# Fitting an antibody Fv to a bacterial FMN-binding protein

The surface this antibody covers is a stretch of β-strands bordered by helices and loops, with charged and nonpolar side chains close together. It belongs to a putative bacterial FMN-binding protein related to pyridoxamine 5'-phosphate oxidase. All structures and binding effects here are computed, and none has been tested experimentally.

Target sequence: MDLTDALTWAAKRKHGVLITIRSDGRPQSSDIVYGIRDGLFEISVTNGRAKTANMRRDPRVVLHLTDPATWSYVSFDARAELSESTKRAGDATSDLMVDYYAAVAGEPHPDLGEYRQAMADEGRLLVRLTPTGAVGQVH

Starting Fv: VH: QVQLQQSGSEMARPGASVKLPCKASGDKSTFAVDHWVKQRHGHGPEWIGNIWYLTGDINYAEKFKNKVTLTVDRSSRTVYMHLSRLTSEDSAVYYCTRLLLDSYDEYWGQGTSLTVSS VL: DILMTQTPLSLPVSLGDQASISCRSSQNLLGSSGTTNLEWYLQRPGQSPKLLIYKVSNRHSGVPDRFSGSGSGTDFTLKISRVEAEDLGIYYCFQSTFLPFTFGGGTKLEIK

Co-folded model of the target and the binder:
Amino acid sequence: MDLTDALTWAAKRKHGVLITIRSDGRPQSSDIVYGIRDGLFEISVTNGRAKTANMRRDPRVVLHLTDPATWSYVSFDARAELSESTKRAGDATSDLMVDYYAAVAGEPHPDLGEYRQAMADEGRLLVRLTPTGAVGQVH
Amino acid sequence: QVQLQQSGSEMARPGASVKLPCKASGDKSTFAVDHWVKQRHGHGPEWIGNIWYLTGDINYAEKFKNKVTLTVDRSSRTVYMHLSRLTSEDSAVYYCTRLLLDSYDEYWGQGTSLTVSS
Amino acid sequence: DILMTQTPLSLPVSLGDQASISCRSSQNLLGSSGTTNLEWYLQRPGQSPKLLIYKVSNRHSGVPDRFSGSGSGTDFTLKISRVEAEDLGIYYCFQSTFLPFTFGGGTKLEIK
């Protein structure tokens, strides 16, 4: 499937299943919310989660998207790049997380100070997925 | 740590509409999906639909899509379920739930008991 | 809609017994992503349902290890190795793989 066509289709959606590789080689699936910027998927994850540890160890992932209304699906092969974790409200990563929220929600968080502090408390970081291929059936 | 506050009891007449709130507290992250569940007295639970808190995206069970409307007000941290054209068949306890997508922690409100009678 | 059929409808036990509850779905619950979203809930009298097991076999936080889930495809089982008084109530299976999400009809775990 043409990657540009797949990304155009994906840009109309915000939800997917992220598949990461466990240390024993088994796949692990997680529900996620994404944005798209400059042809890259952006995902918020918590530093202490299994999917985050999996991507640090092995950056190969699959992002699987479905649209049951049109009987369509696309799976992307991608490579993950992880930002630094948010360490303090107001650090560079907290800026990334504020922008991520606004892009996905379509409006700013109602309390940016609270949000930045929550990002620091949770050790949140931005993951960028670079798609390298797509397979699917789009109608 | 997350608590979901629902109204305890609601009364309504047939043909009216009602708006049931579900207000979240203790949640510093909004990365969640909220489900609504109907349970009539003496019956099992029934899934109504869900709303993705961050994106506002909604799914309904077919039997409820012309009865129920879900909305989110992020400034008040409240999800609402609107029920229209009420009948006695709508008399039930209505639960909201929240699944935190990162931790897979799930929380339930205490339920709102809706009574529809003349 | 996927029909979720639980057996038995009522399961009388003595405290300390092993209990086993079955849930069968009308179609395979394996999603296109390779996941099976099959949950088990306990509803005690006067309370909201509480999540016990998610994705077939994972215990939710705080759930004792006497609860275990297993199964695949269309056939799923919840086992309680030693029933305690707080385990009494109605158990529901729930599928969240395919819209619309659906509950089973319930199994009442009660004292003989």

Binder residues carry HC or LC for the heavy or light chain, numbered sequentially along each chain rather than by an antibody scheme. Unprefixed residues are the target's. Each mutant is built on, and compared with, the incumbent: the best design so far.

## 1. LC T35N

If the binder carried LC T35N, would it bind more strongly? No, predicted binding stays about the same. In CDR-L1, LC T35 only grazes target S29, and asparagine finds no steady partner. With little apparently at stake here, the starting design remains the incumbent.

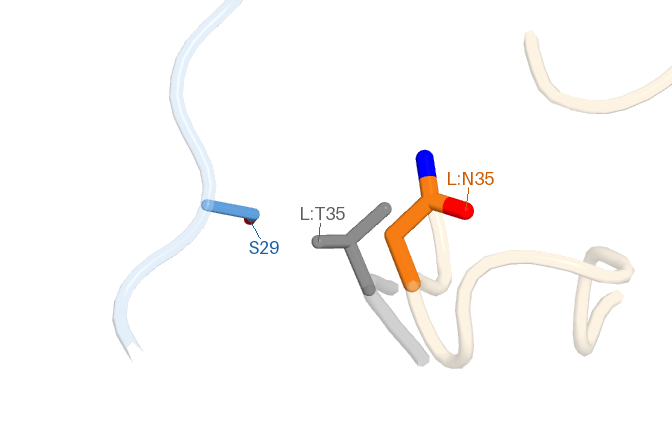
LC T35N near target S29, with the old side chain in gray, the new one in orange and target residues in blue. Dashes in these pictures mark polar contacts in a single prediction; the text follows the consensus of the predictions, so the two can differ.

## 2. HC D102I

Is HC D102I likely to gain or lose affinity? It is predicted to lose a great deal. The CDR-H3 aspartate hydrogen-bonds to T46, makes a backbone hydrogen bond with R49, and forms salt bridges with K51 and R124. Isoleucine merely rests against R49 and R124, and LC K55 loses its hydrogen bond to the backbone of target S29. Hydrocarbon seems a poor substitute for a carboxylate in this basic patch.

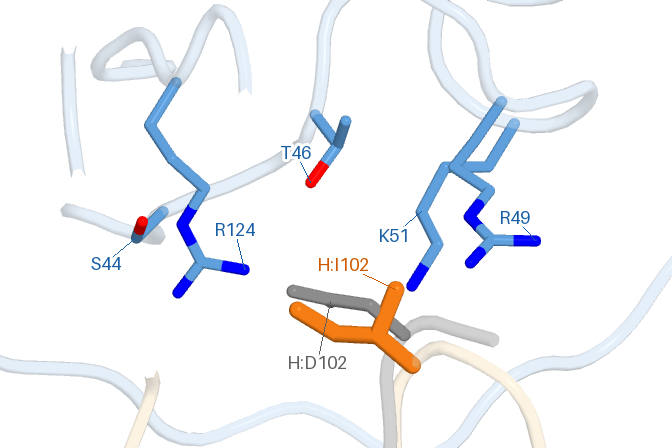
HC D102I among target S44, T46, R49, K51 and R124.

## 3. HC D102E + HC S103T

In the model, does HC D102E + HC S103T tighten or loosen the complex? It tightens it, and this mutant becomes the incumbent. Glutamate retains only the R124 salt bridge, while HC T103 brushes R49 just as serine did. HC F31 gains packing on R124, and the LC K55 hydrogen bond disappears. These contacts do not readily explain the gain, and neither substitution can be credited alone.

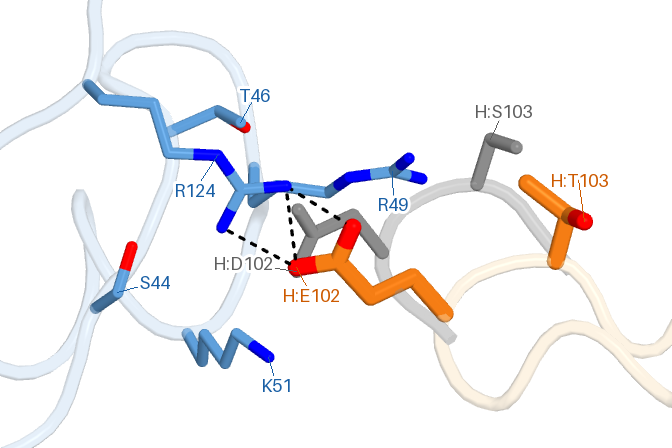
HC D102E + HC S103T with target S44, T46, R49, K51 and R124.

## 4. HC E102D + LC T35V

What does HC E102D + LC T35V do to binding? Predicted binding weakens, so neither substitution is kept. Aspartate recovers the R49 backbone hydrogen bond and the K51 salt bridge and keeps R124, but sits close to the like-charged E122. The valine scarcely reaches target S29. Repulsion from E122 may contribute, though the paired substitutions leave the cause open.

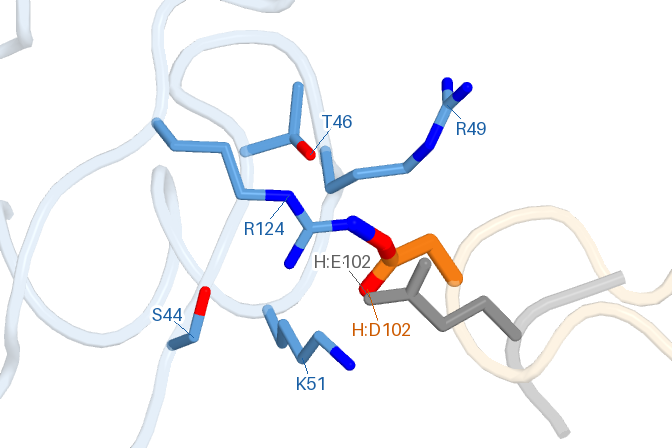
HC E102D with target S44, T46, R49, K51 and R124.

## 5. HC T55E

Does HC T55E make this a weaker binder? Yes, much weaker in the prediction. The CDR-H2 threonine lies against K14 and H15. Glutamate keeps only the K14 packing, without forming a salt bridge, and neighboring HC D57 loses its hydrogen bond to H15. A compact side chain probably helps this loop settle against the histidine.

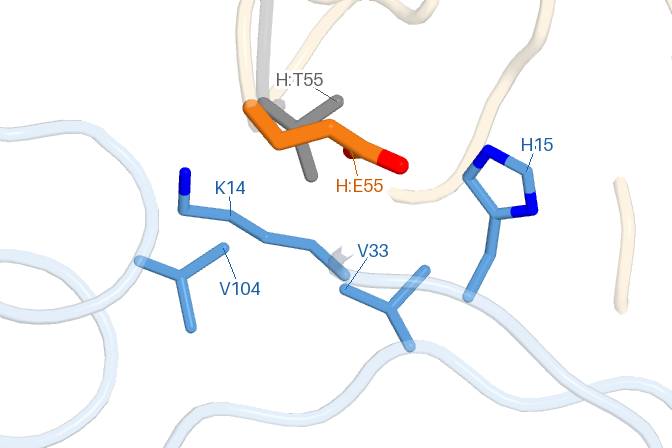
HC T55E beside target K14, H15, V33 and V104.

## 6. HC L54E

Would HC L54E leave binding unaffected? No, computed binding drops sharply. This CDR-H2 leucine nestles against Y101, V104 and A105 on a target helix, whereas glutamate reaches only Y101. HC F31 also shifts from S44 and R124 toward V104. Putting a charge on a nonpolar patch is the likely cost, and a new salt bridge from HC E102 to K51 does not offset it.

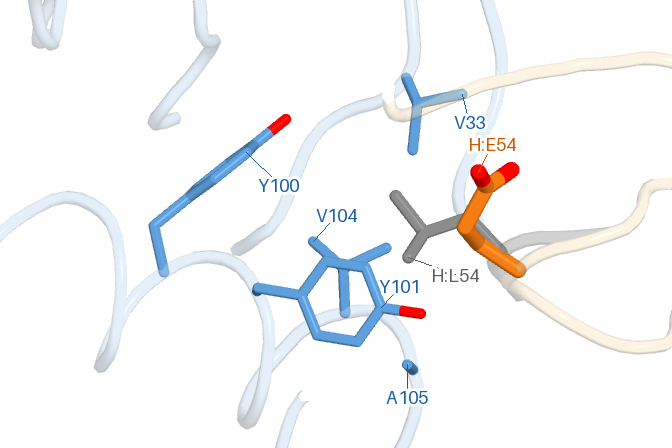
HC L54E against target V33, Y100, Y101, V104 and A105.

## 7. HC F31E

Would binding strengthen with HC F31E? Yes, the model predicts it would, making this the new incumbent. In CDR-H1, phenylalanine packs against V33, S44, Y100 and R124. Glutamate holds on to V33, hydrogen-bonds to S44 and takes over the R124 salt bridge from HC E102. HC K28 also gains a backbone hydrogen bond with H109 and packing on E114 and A118. The hydroxyl and arginine here appear better served by an acid than by a ring.

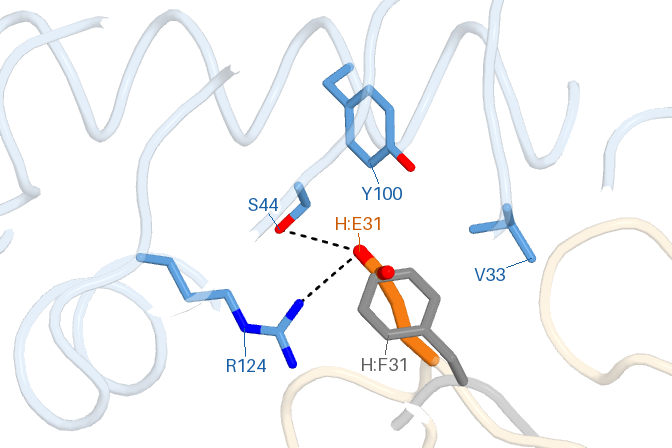
HC F31E with target V33, S44, Y100 and R124.

## 8. HC S29T + HC L101K

Should we expect HC S29T + HC L101K to gain or lose affinity? The model points to a large loss. HC S29 lightly touches Y101, Y115, M119, E122 and R124, but threonine skims only E122. In CDR-H3, lysine trades leucine's packing on I32 for a salt bridge with D31, while HC E31 loses its S44 hydrogen bond. Either substitution could be responsible, and the new charge pair does not rescue the mutant.

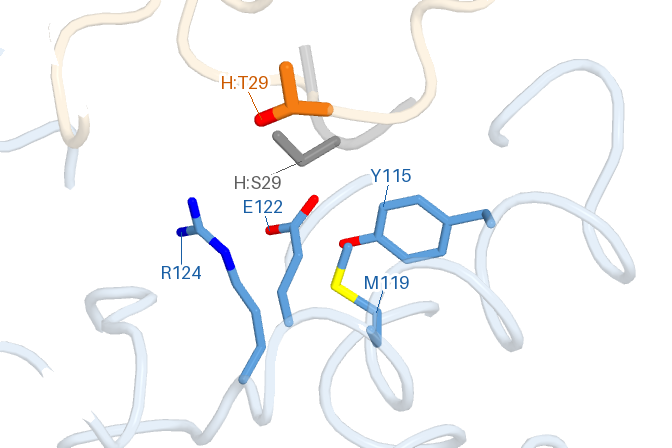
HC S29T near target Y115, M119, E122 and R124.

## 9. HC E31R

Does HC E31R tighten or loosen the modelled complex? It loosens it greatly. Arginine hydrogen-bonds to the S44 backbone, but gives up the V33 packing and replaces the R124 salt bridge with two positive charges side by side. HC K28 loses its hold on H109, E114 and A118. With glutamate ahead of both phenylalanine and arginine, charge matching is the likeliest explanation.

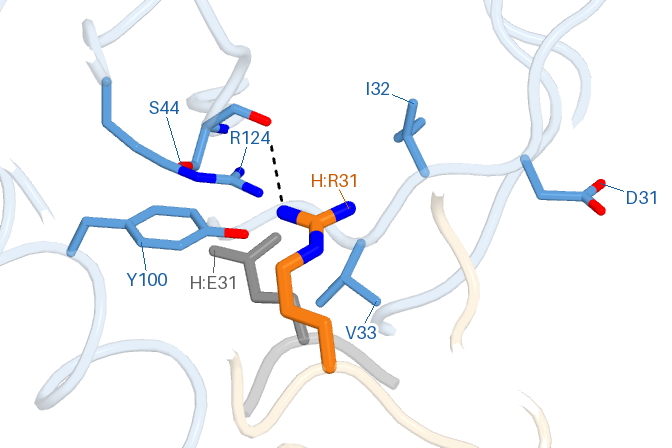
HC E31R among target D31, I32, V33, S44, Y100 and R124.

## 10. HC L54Y

What is the consequence of HC L54Y? Binding is predicted to become much weaker. Tyrosine keeps Y101 and V104 and reaches V33, but loses A105. Elsewhere, HC E31 lets go of S44 and HC L101 of I32. The flat ring may fit the helix less well than branched leucine, unsettling nearby loops.

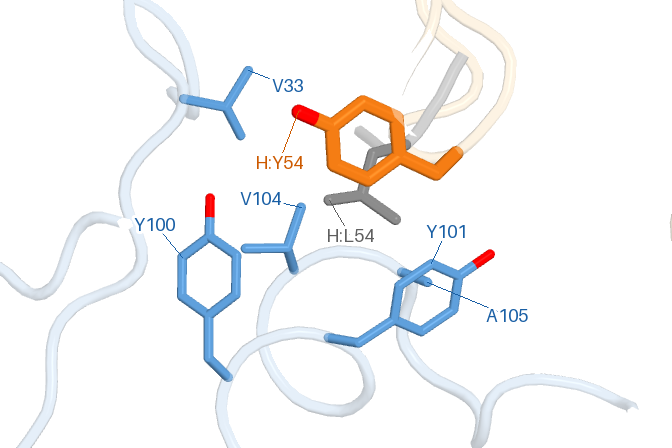
HC L54Y against target V33, Y100, Y101, V104 and A105.

## 11. HC L54W

Is the binder any weaker with HC L54W? Yes, it is predicted to be weaker, though by less than with tyrosine. Tryptophan likewise swaps A105 for V33, and HC E31 loses both V33 and S44. New hydrogen bonds from HC T30 to Y101 and H109, plus a salt bridge from HC K28 to D121, may soften the loss. Since the larger ring costs less, bulk alone cannot explain the preference for leucine.

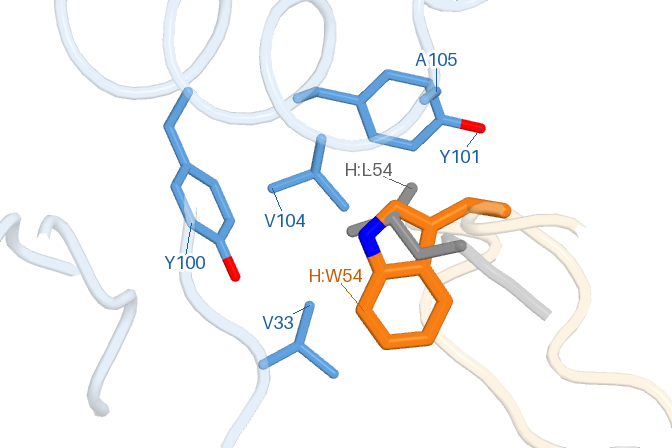
HC L54W against target V33, Y100, Y101, V104 and A105.

## 12. HC T103W

Is binding unaffected by HC T103W? Yes, essentially, according to the model. Where the CDR-H3 threonine just brushes R49, tryptophan lies against R49 and E122. HC E102 also gains packing on R49, but HC L101 loses I32. Gains and losses may cancel, and the incumbent keeps its threonine.

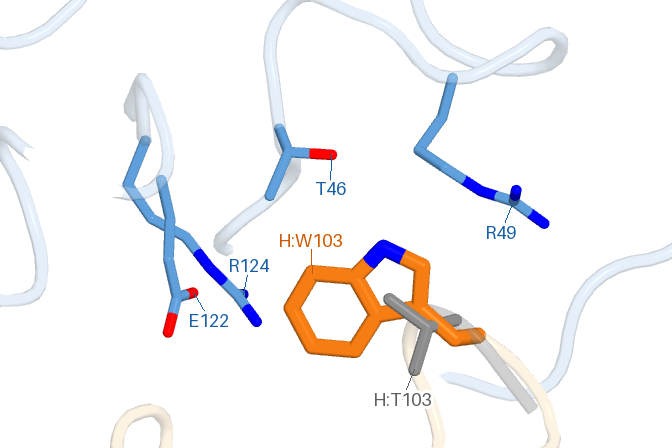
HC T103W near target T46, R49, E122 and R124.

## 13. HC E102W

If the binder carried HC E102W, would it hold on more tightly? No, predicted binding weakens instead. In the incumbent, this glutamate packs against V45, T46 and R124, hydrogen-bonds to T46 through both its side chain and backbone, and forms a salt bridge with K51. Tryptophan makes only glancing contact with T46, R49 and R124. As with isoleucine, losing the carboxylate is the probable cost.

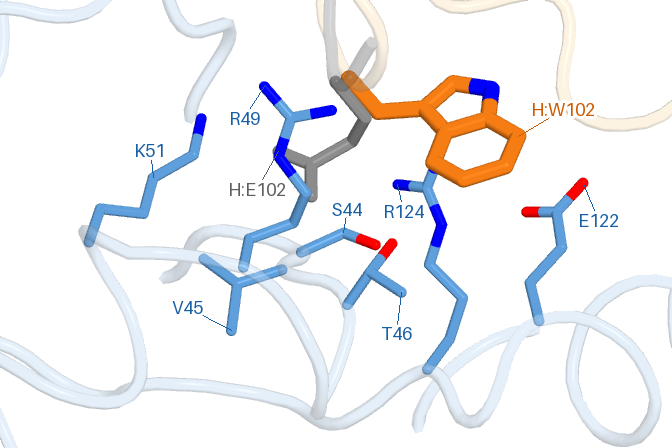
HC E102W among target S44, V45, T46, R49, K51, E122 and R124.

## 14. HC-facing aside: none, LC K55L

Is LC K55L likely to gain or lose affinity? It is expected to lose some. In the current incumbent, this CDR-L2 lysine again hydrogen-bonds to the backbone of target S29. Leucine has no side-chain donor and makes no lasting contact. That bond comes and goes between models, but lysine's reach and polar tip seem useful.

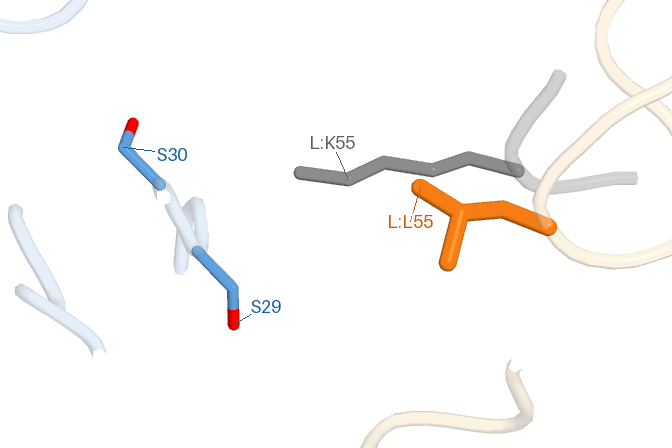
LC K55L near target S29 and S30.

## 15. HC T30P

Does the modelled complex tighten or loosen with HC T30P? It tightens, and the mutant takes over as incumbent. Threonine only skims Y101, and proline is just as light on Y101 and H109. Next door, HC S29 gains a hydrogen bond to E122, while HC K28 loses its A118 packing. Proline restricts the backbone, so it may help by holding CDR-H1 in a favorable shape.

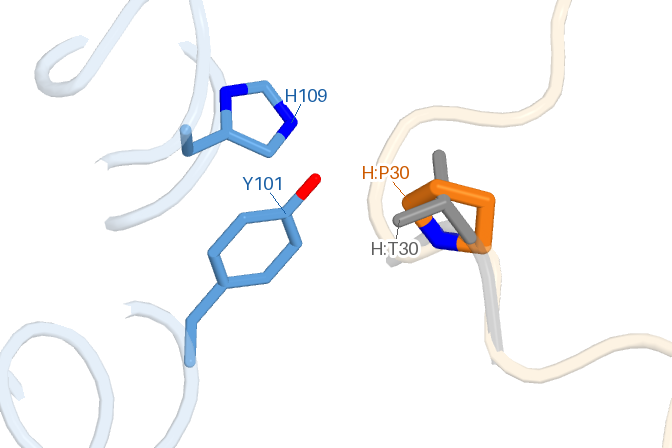
HC T30P beside target Y101 and H109.

## 16. HC S29D + LC S32R

How does HC S29D + LC S32R affect binding? Predicted binding becomes weaker, and both are set aside. HC S29 packs on Y115 and hydrogen-bonds to E122, whereas aspartate pairs with R124 but brings its negative charge close to E122. In CDR-L1, arginine exchanges serine's hydrogen bond to H64 for packing on Y73. HC E31 also switches its hydrogen bond from S44 to Y100, and HC K28 loses its bond with H109. The loss cannot be assigned to either substitution alone.

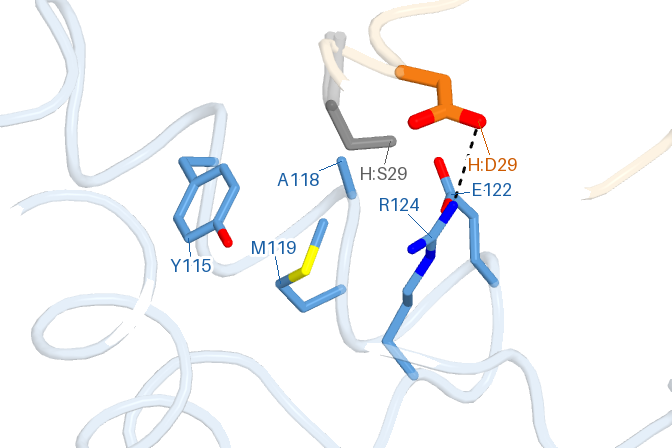
HC S29D near target Y115, A118, M119, E122 and R124.

## 17. LC L99F

Does LC L99F weaken the binder? No, the two are about equivalent in the model. Leucine and phenylalanine at this CDR-L3 position both rest on P68. Either nonpolar side chain seems adequate, and the incumbent stands.

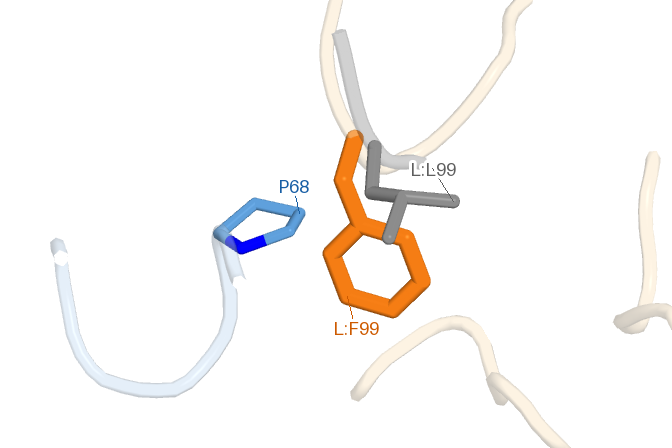
LC L99F against target P68.

## What this target wants from a binder

The best design is mutant 15, which carries HC T30P + HC F31E + HC D102E + HC S103T. It is predicted to bind far better than the starting Fv, with a confidently modelled interface.

Final sequence: VH: QVQLQQSGSEMARPGASVKLPCKASGDKSPEAVDHWVKQRHGHGPEWIGNIWYLTGDINYAEKFKNKVTLTVDRSSRTVYMHLSRLTSEDSAVYYCTRLLLETYDEYWGQGTSLTVSS VL: DILMTQTPLSLPVSLGDQASISCRSSQNLLGSSGTTNLEWYLQRPGQSPKLLIYKVSNRHSGVPDRFSGSGSGTDFTLKISRVEAEDLGIYYCFQSTFLPFTFGGGTKLEIK

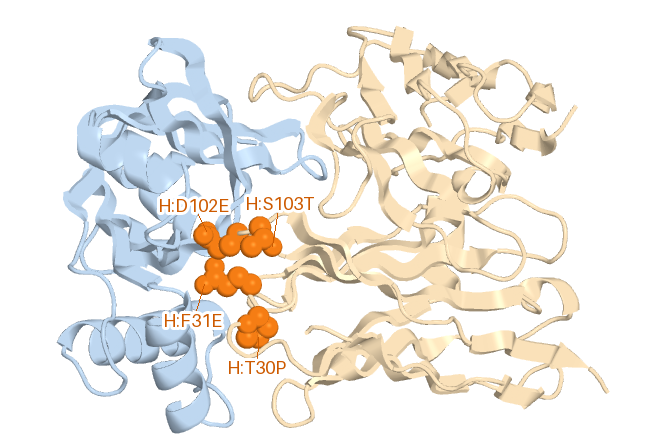
The whole final complex, with the target in pale blue, the binder in pale orange and side chains that differ from the start as orange spheres.

The predictions favor acids facing the target's basic patch: HC E31 for S44 and R124, and HC E102 for T46, R49 and K51. They also favor aliphatic HC L54 against Y101, V104 and A105, compact HC T55 near K14 and H15, proline at HC 30, and polar LC K55 near target S29.

Around this core, the model has HC W52 and HC D57 on H15, HC L101 on I32, and LC S32 and LC S33 on H64. Framework residues HC R74 and HC R77 pair with E107 and E114. None of these was varied alone, so their individual worth is unknown. LC 35, LC 99 and HC 103 tolerate the single substitutions tried, without a predicted gain.

The predictions argue against arginine at HC 31, nonpolar replacements at HC 102, acids at HC 54 or HC 55, and aromatic rings at HC 54. More tentatively, they discourage placing an acid near E122. On this surface, an added salt bridge or a larger side chain is no assurance of better predicted binding, especially when neighboring residues lose their contacts.